User: What is the target, and where does the antibody sit on it?

Advisor: It is a LuxR-family DNA-binding response regulator from Bacillota, possibly just one domain. The site is mainly a helical stretch, with neighboring loops and strand.

User: Here are the sequences, numbered sequentially along each chain.

Target: MNVIIVDDDRLVVSSLNTILETDPEIRVVGSGYSGAEALHLCQRLCPDLLLIDIRMDGLSGIEAAKRLMNQNPKAKYCF

Starting antibody Fv: VH: EVQLQQSGPVLVKPGASVKISCKASGYTFTTYQMHWVRQSNGKSLEWIGRILPNDGYASYKHNFKDKASLTVDKSSSTAYMELHSLTSEDSAVYYCARNAYIYWGQGTTLTVSS VL: QAVVTQESALTTSPGETVTLTCRSSTGAGGELYAANWVQEKPDHLFTGLIAGTSKRVPGVPARFSGSLIGDKAALTITGAQTEDEAIYFCALIDVLAVVFGGGTKLTVL

The predicted pose of the binder on its target:
């Protein structure tokens, strides 16, 4: 399962990478720090799951998810 | 096949700095964090820190924050750890490890002697 | 600053079931996300066995299993073999850090 992690706190992103990498069936294929990066990563990498903090400044995680659903309706989102 | 090939053993004097390399192969280097661990003569393992290769963000256990500096070279799929202001207490075997310690380098023996 | 405690040494015999345990000094807190198990053989040969508390690493023999027993992570070897004589470390993964236990020397006689 290919996962993208997005949070504006780099320590949270690093910690989530470490935690998810303990599952051999999970592959963190990208990490980002803003809603704009989340959109960019999902368009480029086409993950199975996006983990995103909805409280980020700028483009909200919900708005990024709506844009991605229009491009890739099979993608799963976690808010 | 995932392989982590570390640089050879190092003998240095107190106060020196050393840079240990970890060349990765058999996977996409930028998709996994690299962790660094040391094993001292008392057989204990200590987590030093981790680095995310895609943007070079490193984080460290508090007591290693001023001792270690982690970097990557994406073009050669190589992670580096630089150790500063070495003392005899830093003599240990140093490992790179990927993915929750599933894949380990062969270790780099560091000896700091007066 | 958690301390992770393991048995210092255990002895078993071929064919027996043995369980190694791993506990954080902060107890059964809400901060533990995973326990991983690593085997060390001579000369500093490290092999991952269990990740995510209970998931066997591909290629690891089926006699190795991981679980939670109360407030402890556990590595169980069902039907120990002589080649299982090694040092076993647990790594406890929480939000801020990874902490290793002191290791358990398993002797198989």
């Amino acid at each position: 399962m290919n996962v993208i992690i997005v949070d504006d706190d780099r320590l949270v992103v690093s910690s989530l990478n470490t935690i998810l990498e303990t599952d051999p069936e999970i592959r963190v294929v990208g990490s980002g720090y803003s809603g704009a990066e989340a959109l960019h990563l999902c368009q480029r990498l086409c993950p199975d799951l996006l983990l995103i903090d909805i409280r980020m400044d700028g483009l909200s995680g919900i708005e990024a998810a709506k844009r991605l659903m229009n491009q890739n309706p099979k993608a799963k989102y976690c808010f | 096949e995932v392989q982590l090939q570390q640089s050879g053993p190092v003998l240095v004097k107190p106060g020196a700095s050393v840079k240990i390399s970890c060349k990765a192969s058999g996977y996409t280097f930028t998709t996994y964090q690299m962790h660094w661990v040391r094993q001292s003569n008392g057989k204990s393992l200590e987590w030093i820190g981790r680095i995310l290769p895609n943007d070079g963000y490193a984080s460290y256990k508090h007591n290693f924050k001023d001792k270690a500096s982690l970097t990557v070279d994406k073009s050669s799929s190589t992670a580096y750890m630089e150790l500063h202001s070495l003392t005899s207490e830093d003599s240990a075997v140093y490992y790179c490890a990927r993915n929750a310690y599933i894949y380990w380098g062969q270790g780099t023996t560091l000896t700091v002697s007066s | 600053q958690a301390v992770v405690t393991q048995e210092s040494a255990l002895t078993t015999s071929p064919g027996e079931t043995v369980t190694l345990t791993c506990r954080s000094s902060t107890g059964a807190g809400g901060e533990l996300y995973a326990a991983n198990w690593v085997q060390e053989k001579p000369d500093h040969l490290f092999t991952g066995l269990i990740a995510g508390t209970s998931k066997r690493v591909p290629g690891v023999p089926a006699r190795f299993s991981g679980s939670l027993i109360g407030d402890k992570a556990a590595l169980t070897i069902t039907g120990a073999q002589t080649e299982d004589e090694a040092i076993y470390f647990c790594a406890l993964i929480d939000v801020l850090a990874v902490v290793f236990g002191g290791g358990t020397k398993l002797t198989v006689l």

What holds them together?

Advisor: Every structure and binding verdict here comes from computation, not experiment. Heavy-chain Gln33 and Arg50 hydrogen-bond to target Ser14 and Thr18, while heavy-chain Tyr57 rests against target Arg10, Leu11 and Ser14. The light chain meets target Ser15, Ile19 and Thr22 through Pro24.

User: What does heavy-chain N99S/light-chain Y33E do?

Advisor: It ranks lower than the start. Heavy-chain Asn99 hydrogen-bonds to the target's Glu21 backbone, and light-chain Tyr33 lies against target Ile19. Charge beside that hydrophobic residue may be unwelcome, but the mutant has no reliable pose to inspect.

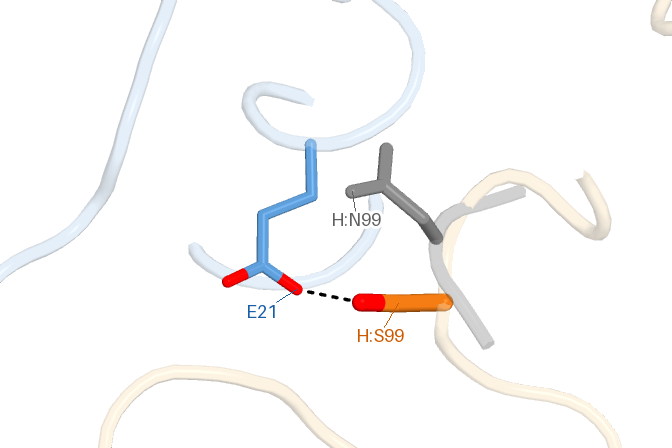
Heavy-chain N99S near target Glu21, with the old side chain gray, the new one orange and target residues blue. Each close-up shows one of several predicted models, with close polar atoms joined by dashes; a bond that most other predictions lack is treated as absent in the text.

User: And heavy-chain A100T/light-chain A51L?

Advisor: This mutant comes out behind in the prediction. Both alanines nestle against target Thr22, so larger side chains may crowd it, though the mutant's placement is too uncertain to tell.

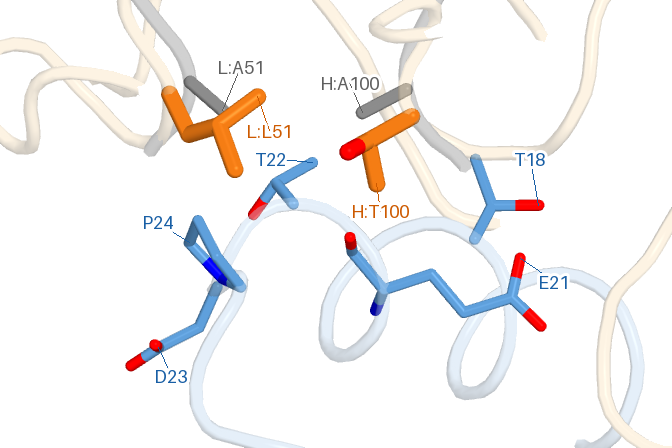
Heavy-chain A100T/light-chain A51L, overlaid on the earlier pose, around target Thr22.

User: How about heavy-chain Y32R/L52Q?

Advisor: It is predicted to bind better and becomes the best design so far. In CDR-H1, Tyr32 leans on target Glu21, whereas Arg32 hydrogen-bonds to the target's Ile26 backbone, despite the nearby positive charge of target Arg27. In CDR-H2, Leu52 only grazes the surface, while Gln52 contacts target Ser14 and hydrogen-bonds to Asn17. Either new polar contact could explain the gain.

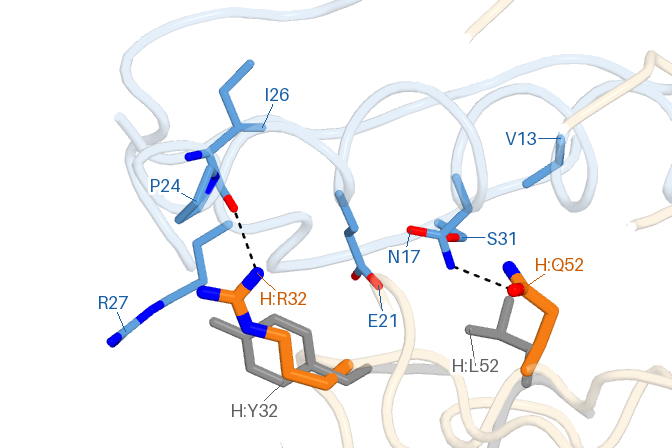
Heavy-chain Y32R/L52Q with target Asn17, Glu21, Ile26 and Arg27.

User: What if heavy-chain S59E is added?

Advisor: The mutant ranks lower and is set aside. Ser59 hardly reaches target Leu11, while glutamate presses against it, plausibly a poor setting for a charge. Elsewhere, heavy-chain Arg32 gains a salt bridge to target Glu21, but heavy-chain Thr31 loses target Arg27.

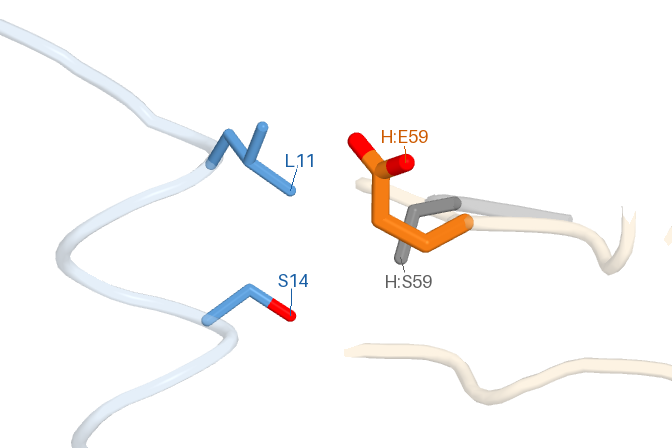
Heavy-chain S59E beside target Leu11 and Ser14.

User: What about heavy-chain D55F/light-chain Y33I?

Advisor: Predicted binding is far worse. Heavy-chain Asp55 forms a salt bridge with target Arg10 and a hydrogen bond with target Tyr33, and phenylalanine can make neither. Light-chain Tyr33 only brushes target Ile19 here. That points toward the aspartate, but no dependable pose emerges and the substitutions are not separated.

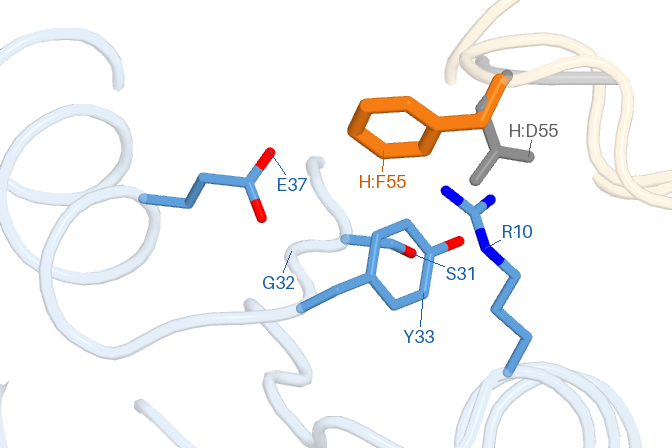
Heavy-chain D55F, overlaid on the earlier pose, near target Arg10 and Tyr33.

User: And heavy-chain S59L/light-chain V98E?

Advisor: It falls far behind in the prediction. Heavy-chain Leu59 contacts target Leu11, and light-chain Glu98, like the valine, just skims target Thr18. Heavy-chain Gln33 loses a hydrogen bond to target Ser14 and its packing on Thr18. Both larger residues at heavy-chain 59 accompany losses, so bulk may matter more than charge, though Glu98 could contribute.

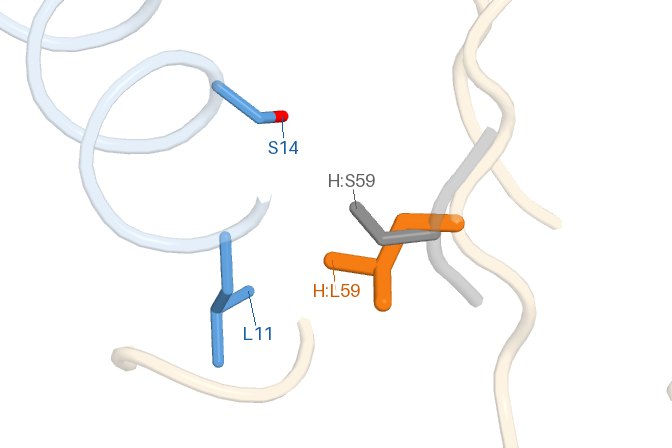
Heavy-chain S59L beside target Leu11 and Ser14.

User: How does heavy-chain Q33H fare?

Advisor: It ranks far lower. Gln33 hydrogen-bonds to target Ser14 and Thr18, lies against Asn17, and bonds to Glu21 through its backbone. A rigid ring probably cannot match the flexible amide's geometry, and the mutant finds no convincing pose.

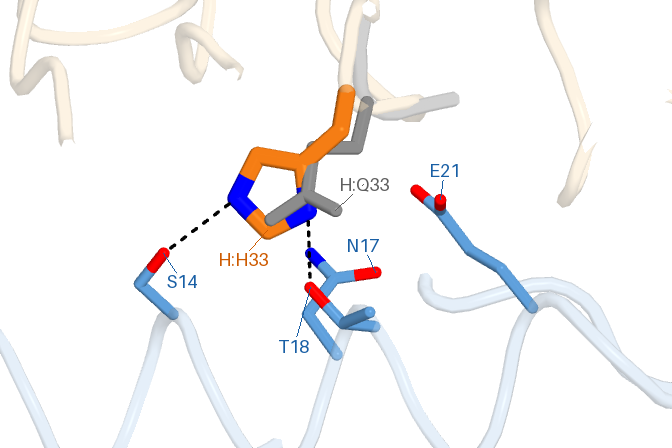
Heavy-chain Q33H among target Ser14, Asn17, Thr18 and Glu21.

User: What happens with heavy-chain N54H/N99G?

Advisor: The pair comes out ahead in the prediction and is carried forward. Asn54 scarcely meets target Ser31, whereas His54 packs against Gly30 and Ser31 and hydrogen-bonds to the serine's side chain and backbone. In CDR-H3, Gly99 gives up the asparagine's bonds to target Asn17, Thr18 and Glu21, while heavy-chain Gln33 gains packing on Glu21. The histidine's reach may help, as may the room glycine leaves.

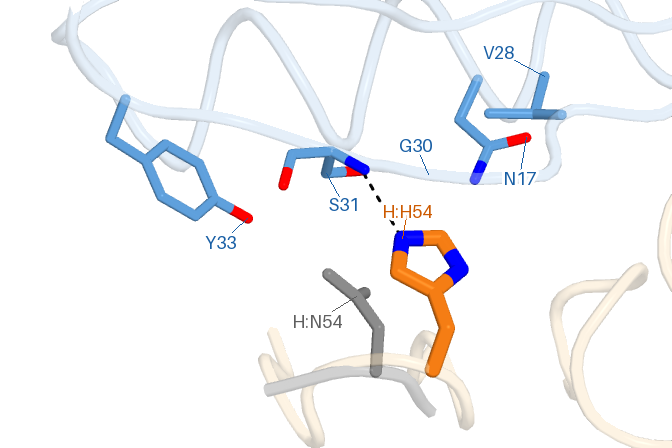
Heavy-chain N54H near target Gly30 and Ser31.

User: And light-chain V95L?

Advisor: It ranks higher, so Leu95 joins the best design so far. Both residues at this CDR-L3 position hydrogen-bond to target Ser15 through their backbone, so the contacts leave the gain unexplained.

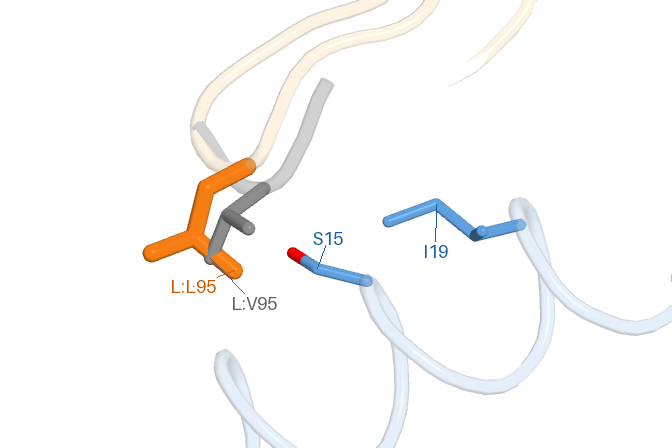
Light-chain V95L near target Ser15 and Ile19.

User: What does heavy-chain Q52L/Y57F do?

Advisor: It is predicted to bind far worse. Leucine forfeits Gln52's hydrogen bonds to target Asn17 and Ser31, while Phe57 keeps the tyrosine's contacts with target Arg10, Leu11 and Ser14. Heavy-chain Arg32 also loses its bonds to the target backbone. The missing amide is the likelier cause, though it is not isolated.

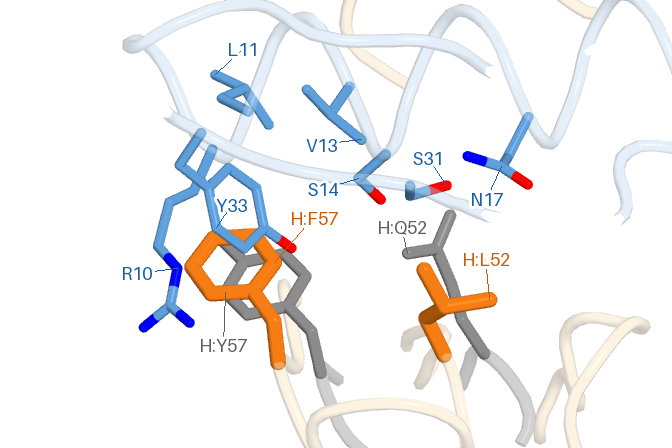
Heavy-chain Q52L/Y57F with target Arg10, Leu11, Ser14, Asn17 and Ser31.

User: How about heavy-chain T31Y/light-chain A34N?

Advisor: The prediction is about level, so neither is kept. Heavy-chain Tyr31 retains the threonine's contact with target Arg27 and adds Val29. Light-chain Asn34 hydrogen-bonds to target Thr22, where alanine simply packs. Extra contacts bring no net benefit here.

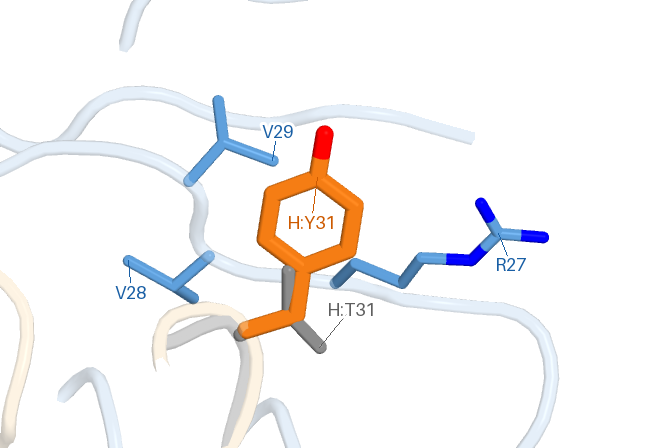
Heavy-chain T31Y along target Arg27, Val28 and Val29.

User: And heavy-chain T30S/light-chain G52R?

Advisor: This mutant ranks lower. Heavy-chain residue 30 remains at the fringe of target Val28. Light-chain Gly52 has little contact with target Thr22, while arginine hydrogen-bonds to it and the Ile19 backbone, and forms a salt bridge with Asp23. Those contacts do not explain the loss; replacing glycine might strain CDR-L2.

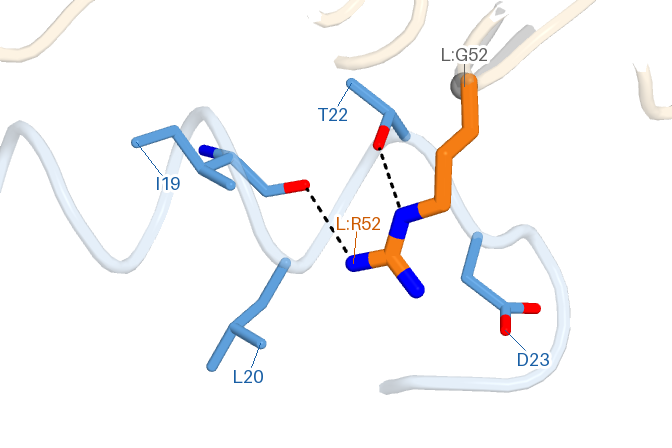
Light-chain G52R near target Ile19, Thr22 and Asp23.

User: What about light-chain L32N?

Advisor: It ranks about the same and is not adopted. Neither side chain at this CDR-L1 position touches the target consistently. Heavy-chain His35 gains contact with target Thr18, and light-chain Leu95 with Ser15, to no net effect.

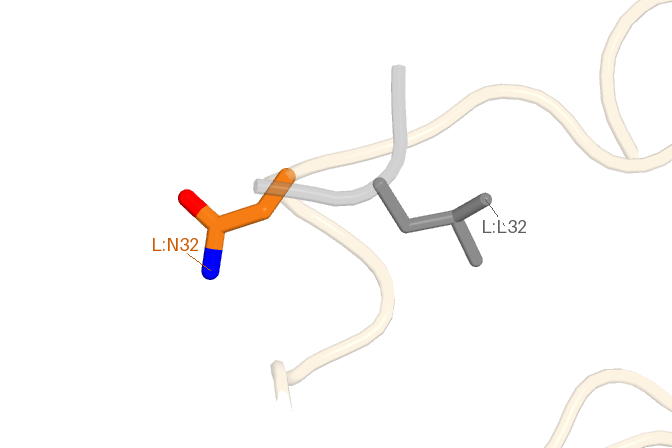
Light-chain L32N, with no target residue close enough to draw.

User: And heavy-chain R32L/Y57L?

Advisor: Predicted binding is essentially unchanged, and the best design so far stands. Leu32 trades the arginine's bonds to the target's Pro24 and Ile26 backbone for packing on Glu21 and Arg27. Leu57 keeps target Arg10 but exchanges Leu11 and Ser14 for Val13 and Tyr33. Both positions seem adaptable, unless opposite effects cancel.

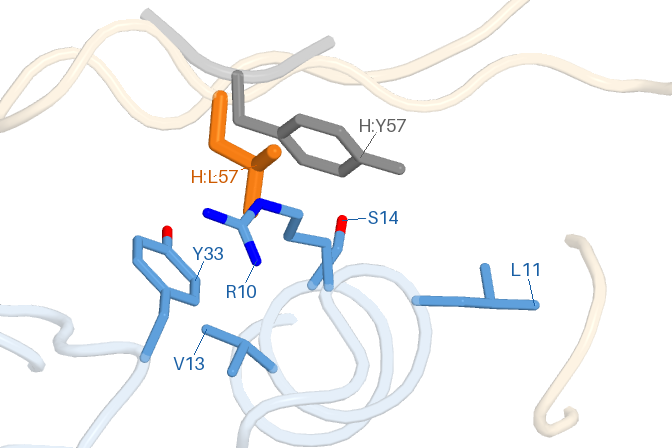
Heavy-chain Y57L with target Arg10, Leu11, Val13, Ser14 and Tyr33.

User: How does heavy-chain Q33Y fare?

Advisor: It lands far behind in the prediction. Gln33 fits closely against target Ser14, Asn17, Thr18 and Glu21, and the tyrosine mutant has no trustworthy pose. As with histidine, a ring seems ill suited to this snug, polar spot.

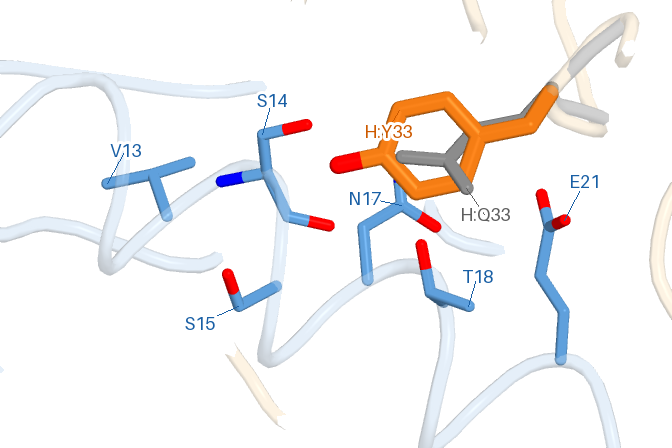
Heavy-chain Q33Y, overlaid on the earlier pose, among target Ser14, Asn17, Thr18 and Glu21.

User: Which design is best overall?

Advisor: The one combining heavy-chain Y32R/L52Q/N54H/N99G with light-chain V95L. It is predicted to bind far better than the start, with moderate confidence in the modelled interface.

Its sequence: VH: EVQLQQSGPVLVKPGASVKISCKASGYTFTTRQMHWVRQSNGKSLEWIGRIQPHDGYASYKHNFKDKASLTVDKSSSTAYMELHSLTSEDSAVYYCARGAYIYWGQGTTLTVSS VL: QAVVTQESALTTSPGETVTLTCRSSTGAGGELYAANWVQEKPDHLFTGLIAGTSKRVPGVPARFSGSLIGDKAALTITGAQTEDEAIYFCALIDLLAVVFGGGTKLTVL

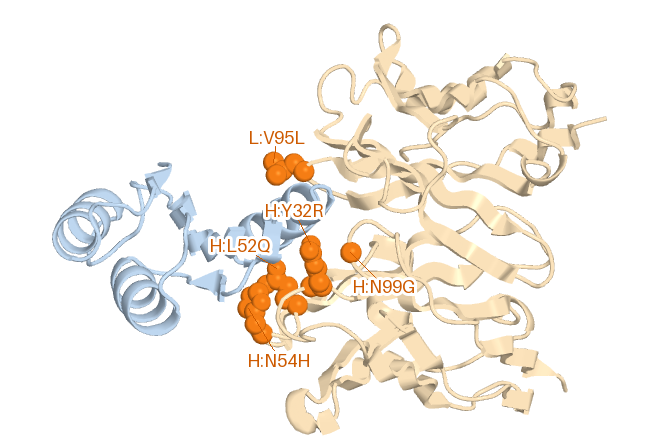
The final complex, with the target pale blue, the binder pale orange and side chains that differ from the start as orange spheres.

User: So what does this target want from a binder?

Advisor: The predictions favor polar side chains along the helix. The clearest case is heavy-chain Gln33 at target Ser14 and Thr18, beside heavy-chain Arg50, which bonds to both but is never varied. Paired substitutions also support heavy-chain Gln52 at target Asn17 and Ser31, His54 at Ser31, and Asp55 at target Tyr33. Glycine serves at heavy-chain 99, and leucine outranks valine at light-chain 95. Heavy-chain 32 and 57 appear more flexible.

The predictions argue against rings at heavy-chain 33 and larger residues at heavy-chain 59. More tentatively, they favor keeping heavy-chain Ala100 and light-chain Ala51 and Gly52 small around target Thr22, where even added hydrogen bonds do not ensure a higher rank.